# Reading a nanobody interface on a 3'-5' exonuclease

The surface this nanobody covers belongs to a 3'-5' exonuclease from Paraclostridium. It combines a loop carrying an arginine, a tyrosine and two glutamates with nearby helices bearing polar, charged and aromatic side chains. The target sequence may represent just one domain of the enzyme.

Target: MKSILNDVVYLNIVTSGLNSNTSEIIEIAAIKVINNEVFKFNTLIRPYEEVPVSVFGTCKNLKQNDLDKAPTIYQIRNKFIDFIKDYPIICHDLKSKKCFLDKYILKIKD

Starting nanobody: DVQLQESGGGLVQAGGSLRLSCAASGSSLSTYVVGWWRQAPGKEREFVARIYLGGSTRLADSVKGRFTISIDSAENTLALQMNRLKPEDTAVYYCFAEYIDTYWGQGTQVTVSS

Backbone model:
Amino acid sequence: MKSILNDVVYLNIVTSGLNSNTSEIIEIAAIKVINNEVFKFNTLIRPYEEVPVSVFGTCKNLKQNDLDKAPTIYQIRNKFIDFIKDYPIICHDLKSKKCFLDKYILKIKD
Amino acid sequence: DVQLQESGGGLVQAGGSLRLSCAASGSSLSTYVVGWWRQAPGKEREFVARIYLGGSTRLADSVKGRFTISIDSAENTLALQMNRLKPEDTAVYYCFAEYIDTYWGQGTQVTVSS
Repeated sequence: MKSILNDVVYLNIVTSGLNSNTSEIIEIAAIKVINNEVFKFNTLIRPYEEVPVSVFGTCKNLKQNDLDKAPTIYQIRNKFIDFIKDYPIICHDLKSKKCFLDKYILKIKD
Repeated sequence: DVQLQESGGGLVQAGGSLRLSCAASGSSLSTYVVGWWRQAPGKEREFVARIYLGGSTRLADSVKGRFTISIDSAENTLALQMNRLKPEDTAVYYCFAEYIDTYWGQGTQVTVSS
């Protein structure tokens, strides 16, 4: 078992590029451990712009057909917000990913 | 909000062509991802084609080389040109426009006879 803290959310996102002004979140993967029970929130996200072919080359399990069937960020945002609630978030390189999250989560919160 | 209305469906023989149109009112189609899904009887709704916000297009593998998707910005209409039609293309075709919410037309029936 990997070293996981209790009462936190481990978060990772996959984006279509590095620039938050021209790129989008295309996958959210989150793990919450409460009293040694693991809860997962994993979803692909259908983007509003075409994803560069190079992204599919670096993410070998990511397929365009799966993105076609995925919900949009606005369709899943409330479920994601409910999953993370007020738990502390652990995210590798949170600083770079915060720009992407703030773009959509702030609009969702009203 | 945007309201969508499809037209151009009908009965056509295999190998024939058909052009579907989707008229939009209330908002410009250029502010949405737009496209087409279809649903054959007893089957799940199937992706056909879309135009992304940036203008690039994607077509499902089953229709590549046969279908073309386009927007007429002056008329605020979305079109699907369907060539070399097969009986497998028989379905109700729905146009959609999507950003925060997804808006759907009521659908138009396409029937391809052998």

Numbering runs sequentially along each chain and follows no antibody scheme. On the target, the loop includes Arg46 through Glu50, Thr72 lies in another loop, and Gln64, Asp68, Tyr74 and Gln75 are helical.

All structures and outcomes here are computed predictions about the interface, not measurements. Every mutation is in the binder, and each candidate is compared with the baseline, the best design so far.

## 1. R50Y, Y99I and T102N

Binder Arg50, in CDR2, forms a salt bridge with target Asp68 but lies near the like-charged Arg46. In CDR3, Tyr99 rests against target Tyr48 with a backbone hydrogen bond, and Thr102 hydrogen-bonds to target Gln75.

Predicted binding is sharply reduced. The model cannot place this candidate reliably, so no contact singles out a cause.

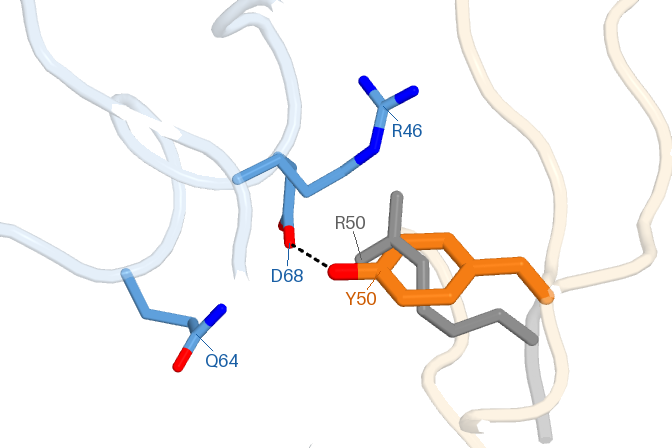
R50Y beside target Arg46, Gln64 and Asp68, with the old side chain gray, the new one orange and target residues blue. Only one of the repeated predictions is pictured each time, with dashes for its possible hydrogen bonds; the text follows the consensus of the predictions, so the two can differ.

## 2. Y52N and L53A

Both mutations shrink CDR2 side chains. Binder Tyr52 lies across target Tyr48, Glu49 and Glu50, while Leu53 leans on Tyr48 and shares a backbone-to-backbone hydrogen bond with it.

The calculation strongly disfavors the pair and finds no dependable binding arrangement. Removing so much surface may leave the target loop poorly supported.

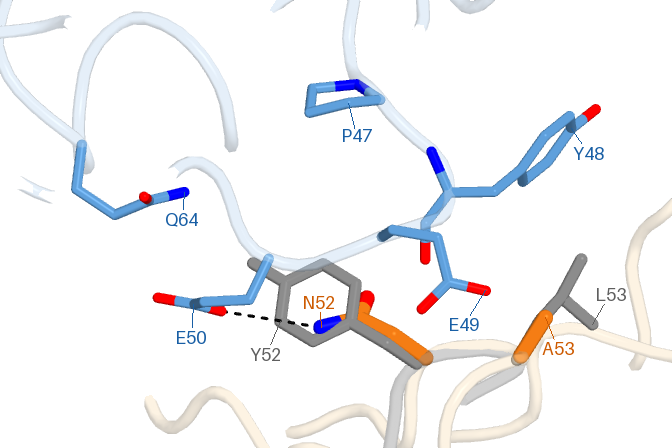
Y52N and L53A near target Tyr48, Glu49 and Glu50.

## 3. L53G and I100W

Binder Leu53 gives up the side chain that meets target Tyr48. Ile100, which contacts target Tyr74 from CDR3, becomes a bulky tryptophan.

By the model, this candidate is far less likely to bind, and its position is uncertain. Extra flexibility from glycine or crowding from tryptophan could be responsible.

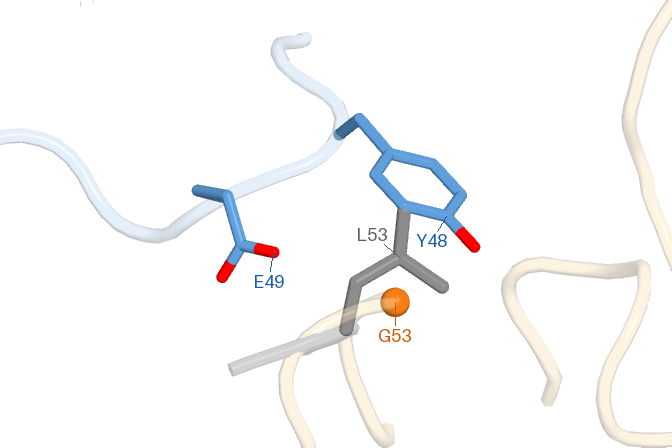
L53G beside target Tyr48 and Glu49.

## 4. V33M, E98S and Y99I

Binder Val33, in CDR1, and Tyr99 both touch target Tyr48. Glu98, in CDR3, forms a salt bridge with target Arg46 and rests against Thr72.

These mutations are expected to hurt badly, and no trustworthy complex emerges. Disturbing two neighbors of target Tyr48 at once is one plausible reason.

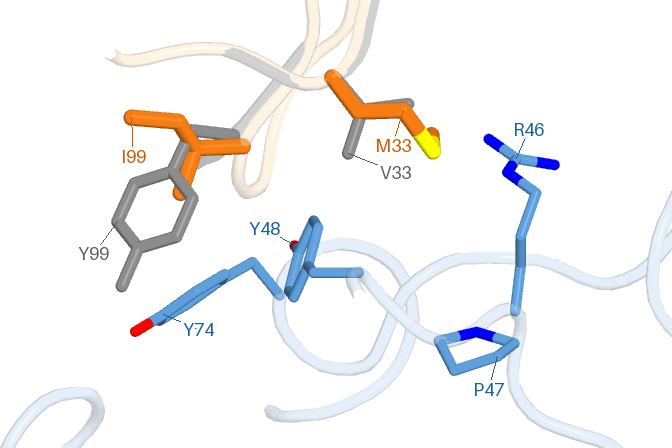
Y99I and V33M, overlaid on the baseline pose, near target Arg46, Tyr48 and Tyr74.

## 5. V33P, Y52F and L53R

Binder Val33, Tyr52 and Leu53 all contact target Tyr48, with Tyr52 also reaching Glu49 and Glu50.

Predicted binding drops steeply, without a settled pose to inspect. Proline restricts the backbone, phenylalanine lacks a hydroxyl and arginine brings charge to a nonpolar contact, but their effects cannot be separated.

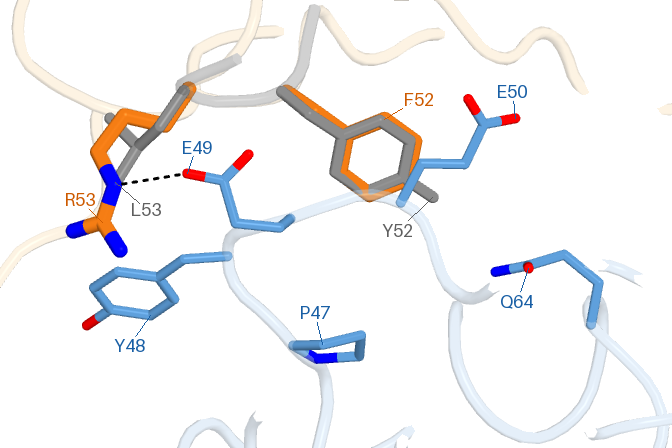
Y52F and L53R near target Tyr48, Glu49 and Glu50.

## 6. R50F and Y52Q

Binder Arg50 loses the charge that attracts target Asp68 and opposes Arg46. Tyr52 loses the ring that spans target residues 48 to 50.

Predicted binding is essentially unchanged, and the baseline stays. Binder Phe50 lies against target Arg46 and Asp68. Gln52 still touches target Tyr48 and Glu49 and hydrogen-bonds to the backbone of Glu49 and Glu50. Elsewhere, binder Gly54 loses its hydrogen bond to target Glu49, and Asp61 replaces Arg58 as the partner of target Asn65. Gains and losses appear to cancel.

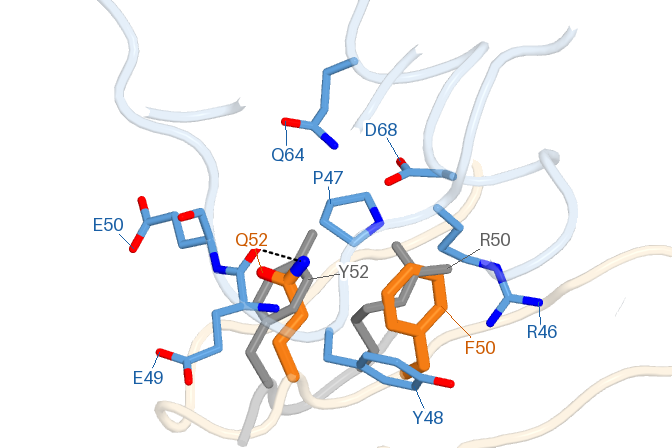
Y52Q and R50F with target Arg46, Tyr48, Glu49, Glu50 and Asp68.

## 7. V33I and Y52D

Binder Val33 grows by one carbon beside target Tyr48. Tyr52, lying along the same target loop, becomes short and acidic.

The candidate is heavily disfavored by the calculation, which cannot dock it convincingly. Aspartate would probably be repelled by target Glu49 and Glu50, though the larger residue at 33 may contribute.

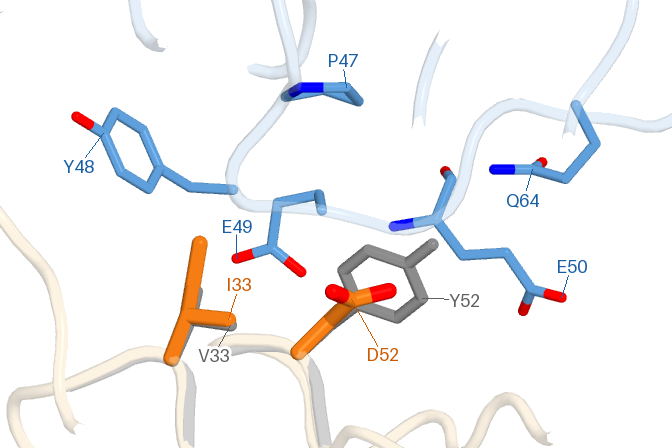
Y52D and V33I, overlaid on the baseline pose, near target Tyr48, Glu49 and Glu50.

## 8. Y52D, E98R and Y99W

Binder Tyr52 and Tyr99 both contact target Tyr48, and Glu98 pairs with target Arg46.

The model makes binding much less likely and offers no reliable geometry. Like charges may clash in two places: binder Asp52 near the target's glutamates, and binder Arg98 near its Arg46.

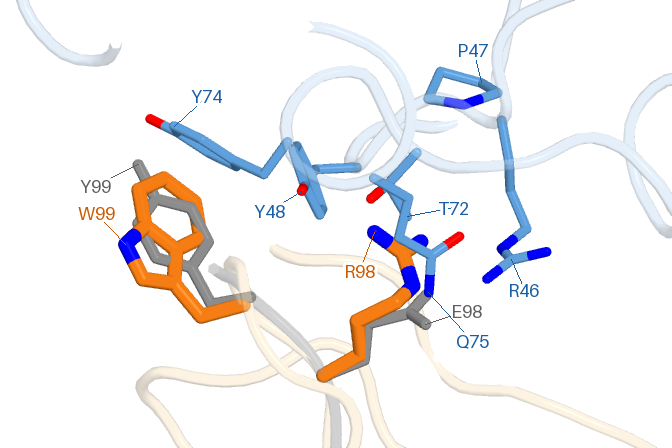
Y99W and E98R, overlaid on the baseline pose, near target Arg46, Tyr48, Thr72 and Tyr74.

## 9. V33G and S56H

Binder Val33 touches target Tyr48, while Ser56, in CDR2, sits against target Glu50 and hydrogen-bonds to it.

Predicted binding is reduced. Binder Gly33 has no lasting contact, and His56 only grazes target Glu50. The binder also loses the Arg50 salt bridge and the Leu53 backbone bond, while Glu98 and Ile100 gain contacts with target Tyr48. This suggests that the interface shifts into a poorer fit.

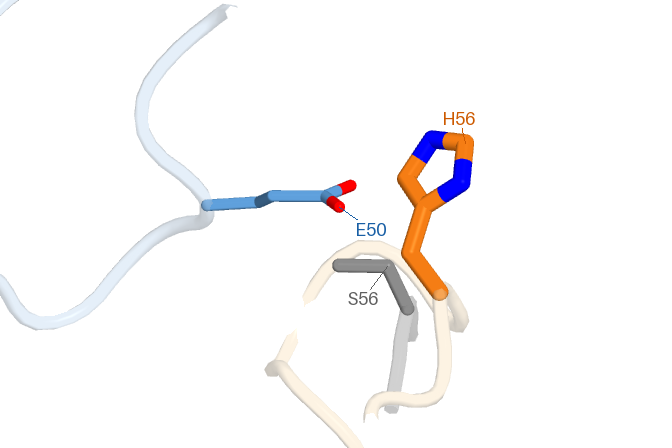
S56H beside target Glu50.

## 10. R50E, G54K and E98I

Binder Arg50, between target Arg46 and Asp68, reverses its charge. Gly54, whose backbone hydrogen-bonds to target Glu49, gains a side chain. Glu98, the partner of target Arg46, becomes nonpolar.

The calculation favors this candidate, which becomes the baseline. Binder Glu50 takes over the salt bridge to target Arg46, although it now lies near the like-charged Asp68. Ile98 nestles against target Arg46 and Thr72, and Lys54 keeps the backbone bond while resting along target Glu49. Binder Trp37 gains contact with target Asp68 and Ile100 a backbone bond to Gln75, whereas Ser56 and Arg58 lose hydrogen bonds.

Target Arg46 seems to benefit from having both an acidic and a nonpolar neighbor, but the credit belongs to the mutations as a group.

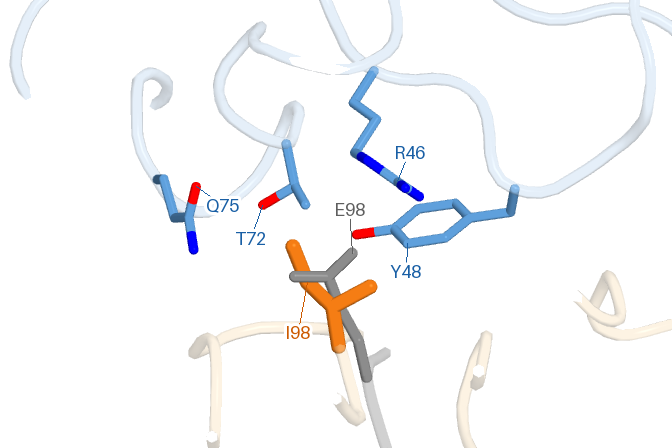
E98I among target Arg46, Tyr48, Thr72 and Gln75.

## 11. Y52F and I98D

Binder Tyr52 loses its hydroxyl beside target residues 48 to 50. Ile98, against target Arg46 and Thr72, becomes acidic.

Together they are expected to hurt. Binder Phe52 touches the same target residues as before. Asp98 forms a salt bridge with target Arg46 but misses Thr72, and Thr102 also bonds to Arg46. Meanwhile, binder Glu50 loses its bridge and Ile100 its bond to target Gln75. The two acids may compete for one arginine, so nonpolar contact is lost for little gain.

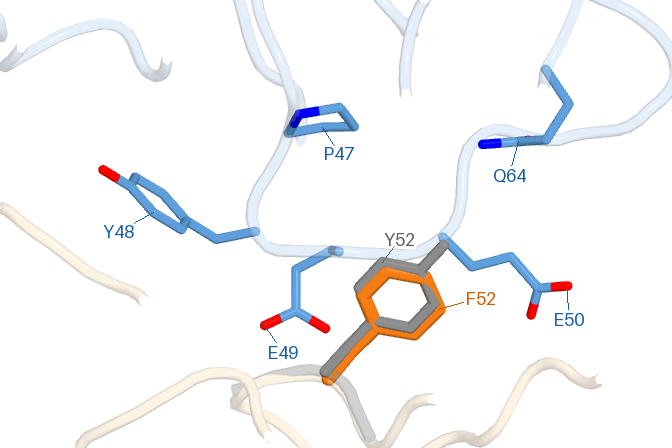
Y52F near target Tyr48, Glu49 and Glu50.

## 12. S56K and Y99V

Binder Ser56 now only brushes target Glu49 and Glu50. Tyr99 contacts target Tyr48 and Tyr74, and its backbone hydrogen-bonds to Tyr48 and Thr72.

The candidate is far less likely to bind, by the model, and has no well-defined pose. Valine is probably too short to reach both target rings, though the lysine's part is unknown.

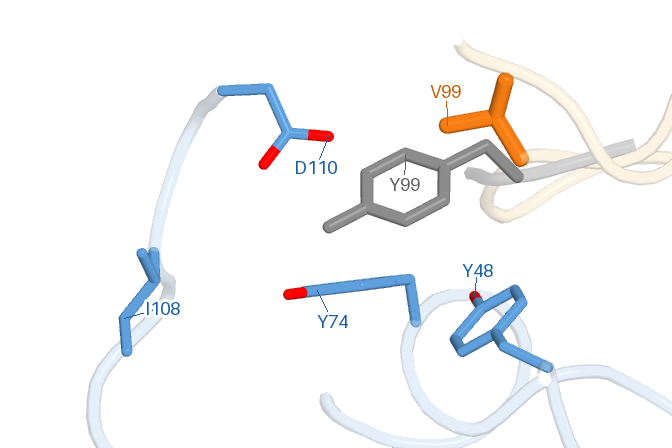
Y99V, overlaid on the baseline pose, near target Tyr48 and Tyr74.

## 13. Y52L and I100L

Binder Tyr52 covers target residues 48 to 50. Ile100 touches target Tyr74 and makes a backbone hydrogen bond to Gln75.

The calculation strongly disfavors both leucines together and leaves the binder's placement unresolved. Leucine at 52 offers neither a ring nor a polar group, and altered branching at 100 may also matter.

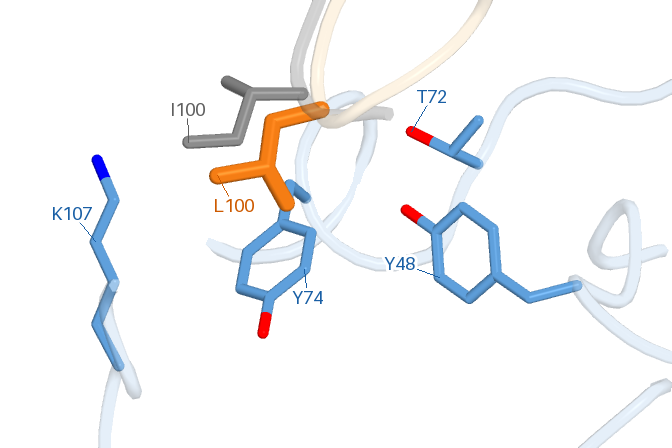
I100L, overlaid on the baseline pose, near target Tyr48, Thr72 and Tyr74.

## 14. T57S and Y99K

Binder Thr57, in CDR2, makes only glancing contact with target Glu50. Tyr99 lies against target Tyr48 and Tyr74.

Predicted binding is reduced. Binder Ser57 remains peripheral. Lys99 keeps the backbone bond to target Tyr48 but loses the one to Thr72, along with the close fit to both rings. Removing the tyrosine is therefore the likelier cause.

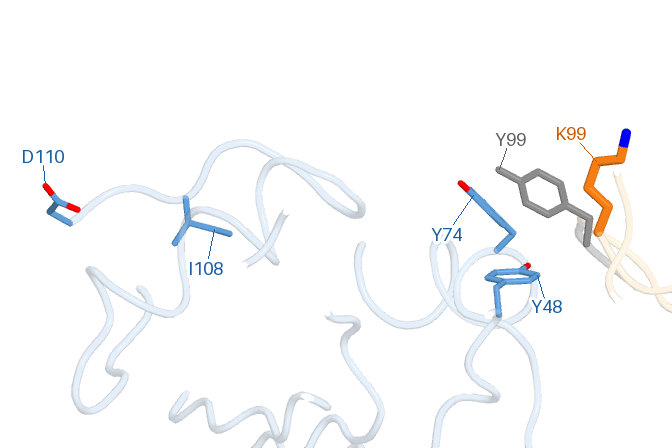
Y99K near target Tyr48 and Tyr74.

## 15. F96Q and T102A

In CDR3, binder Phe96 scarcely reaches target Arg46, and Thr102 hydrogen-bonds to target Gln75.

Predicted binding is improved, and both mutations enter the baseline. Binder Gln96 hydrogen-bonds to target Arg46, while Ala102 keeps only slight contact with Gln75. A glutamine carbonyl suits arginine's donor groups, which plausibly outweighs the lost bond, although neither mutation is tested alone.

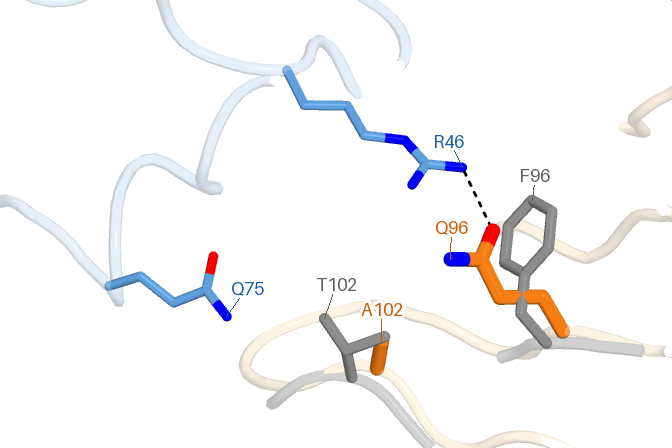
F96Q and T102A with target Arg46 and Gln75.

## 16. L53Y and I100Q

Binder Leu53 contacts target Tyr48 through side chain and backbone. Ile100 rests against target Tyr74, with backbone hydrogen bonds to Thr72 and Gln75.

The pair is expected to hurt greatly. Binder Tyr53 preserves the leucine's contacts, and Gln100 keeps all but the bond to target Gln75. Binder Tyr99 no longer lies against target Tyr48. These modest changes do not fully explain so large a decline.

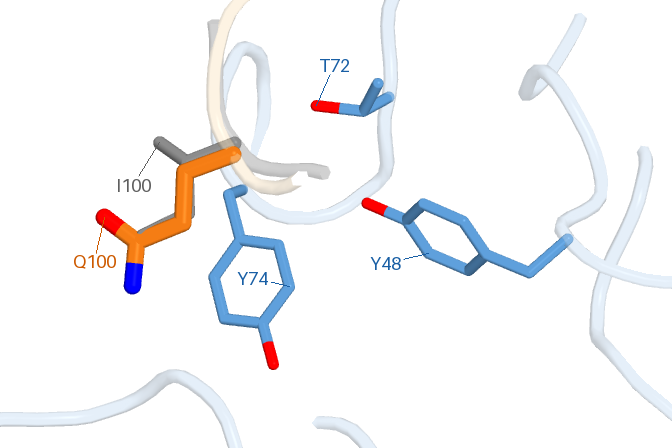
I100Q near target Tyr48, Thr72 and Tyr74.

## 17. K54A, S56Y and R58H

In CDR2, binder Lys54 lies along target Glu49 with a backbone bond to it, and Ser56 skims target Glu49 and Glu50. Arg58 touches target Gln64 and forms a salt bridge with Asp68.

By the model, binding is much less likely, and no credible pose results. Losing positive charge opposite this acidic surface may be the reason, as may the bulk of tyrosine.

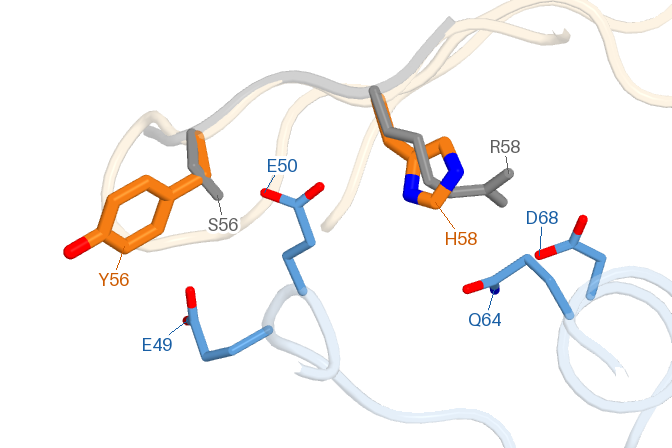
R58H and S56Y, overlaid on the baseline pose, near target Glu49, Glu50, Gln64 and Asp68.

## What the predictions favor on this surface

The best design is candidate 15, carrying R50E, G54K, F96Q, E98I and T102A. It is more likely to bind than the starting nanobody, by the model, though confidence in its interface is only moderate.

Final nanobody: DVQLQESGGGLVQAGGSLRLSCAASGSSLSTYVVGWWRQAPGKEREFVAEIYLKGSTRLADSVKGRFTISIDSAENTLALQMNRLKPEDTAVYYCQAIYIDAYWGQGTQVTVSS

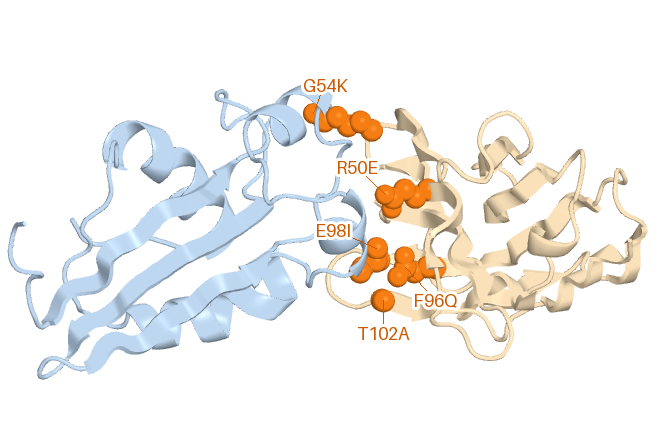
The final complex, with the target pale blue, the binder pale orange and side chains that differ from the start as orange spheres.

The predictions favor surrounding target Tyr48 with binder Val33, Tyr52, Leu53 and Tyr99, the last two also making backbone hydrogen bonds. Tyr99 and Ile100 extend this cover to target Tyr74. Every candidate altering position 33, 53, 99 or 100 is disfavored, although always with other mutations present. Position 52 appears to suit tyrosine, with glutamine tolerated alongside R50F.

Around target Arg46, the favored combination is an acid at binder position 50, a neutral hydrogen-bond acceptor at 96 and a nonpolar side chain at 98. Binder Lys54 and Arg58 put positive charge opposite target Glu49 and Asp68, and framework Trp37 and Phe47 add contact with Asp68. The hydrogen bonds from binder positions 56 and 102 seem dispensable.

The predictions argue against an acid at binder position 52, a second acid competing for target Arg46, and changes to the size or shape of the side chains that cradle target Tyr48 and Tyr74.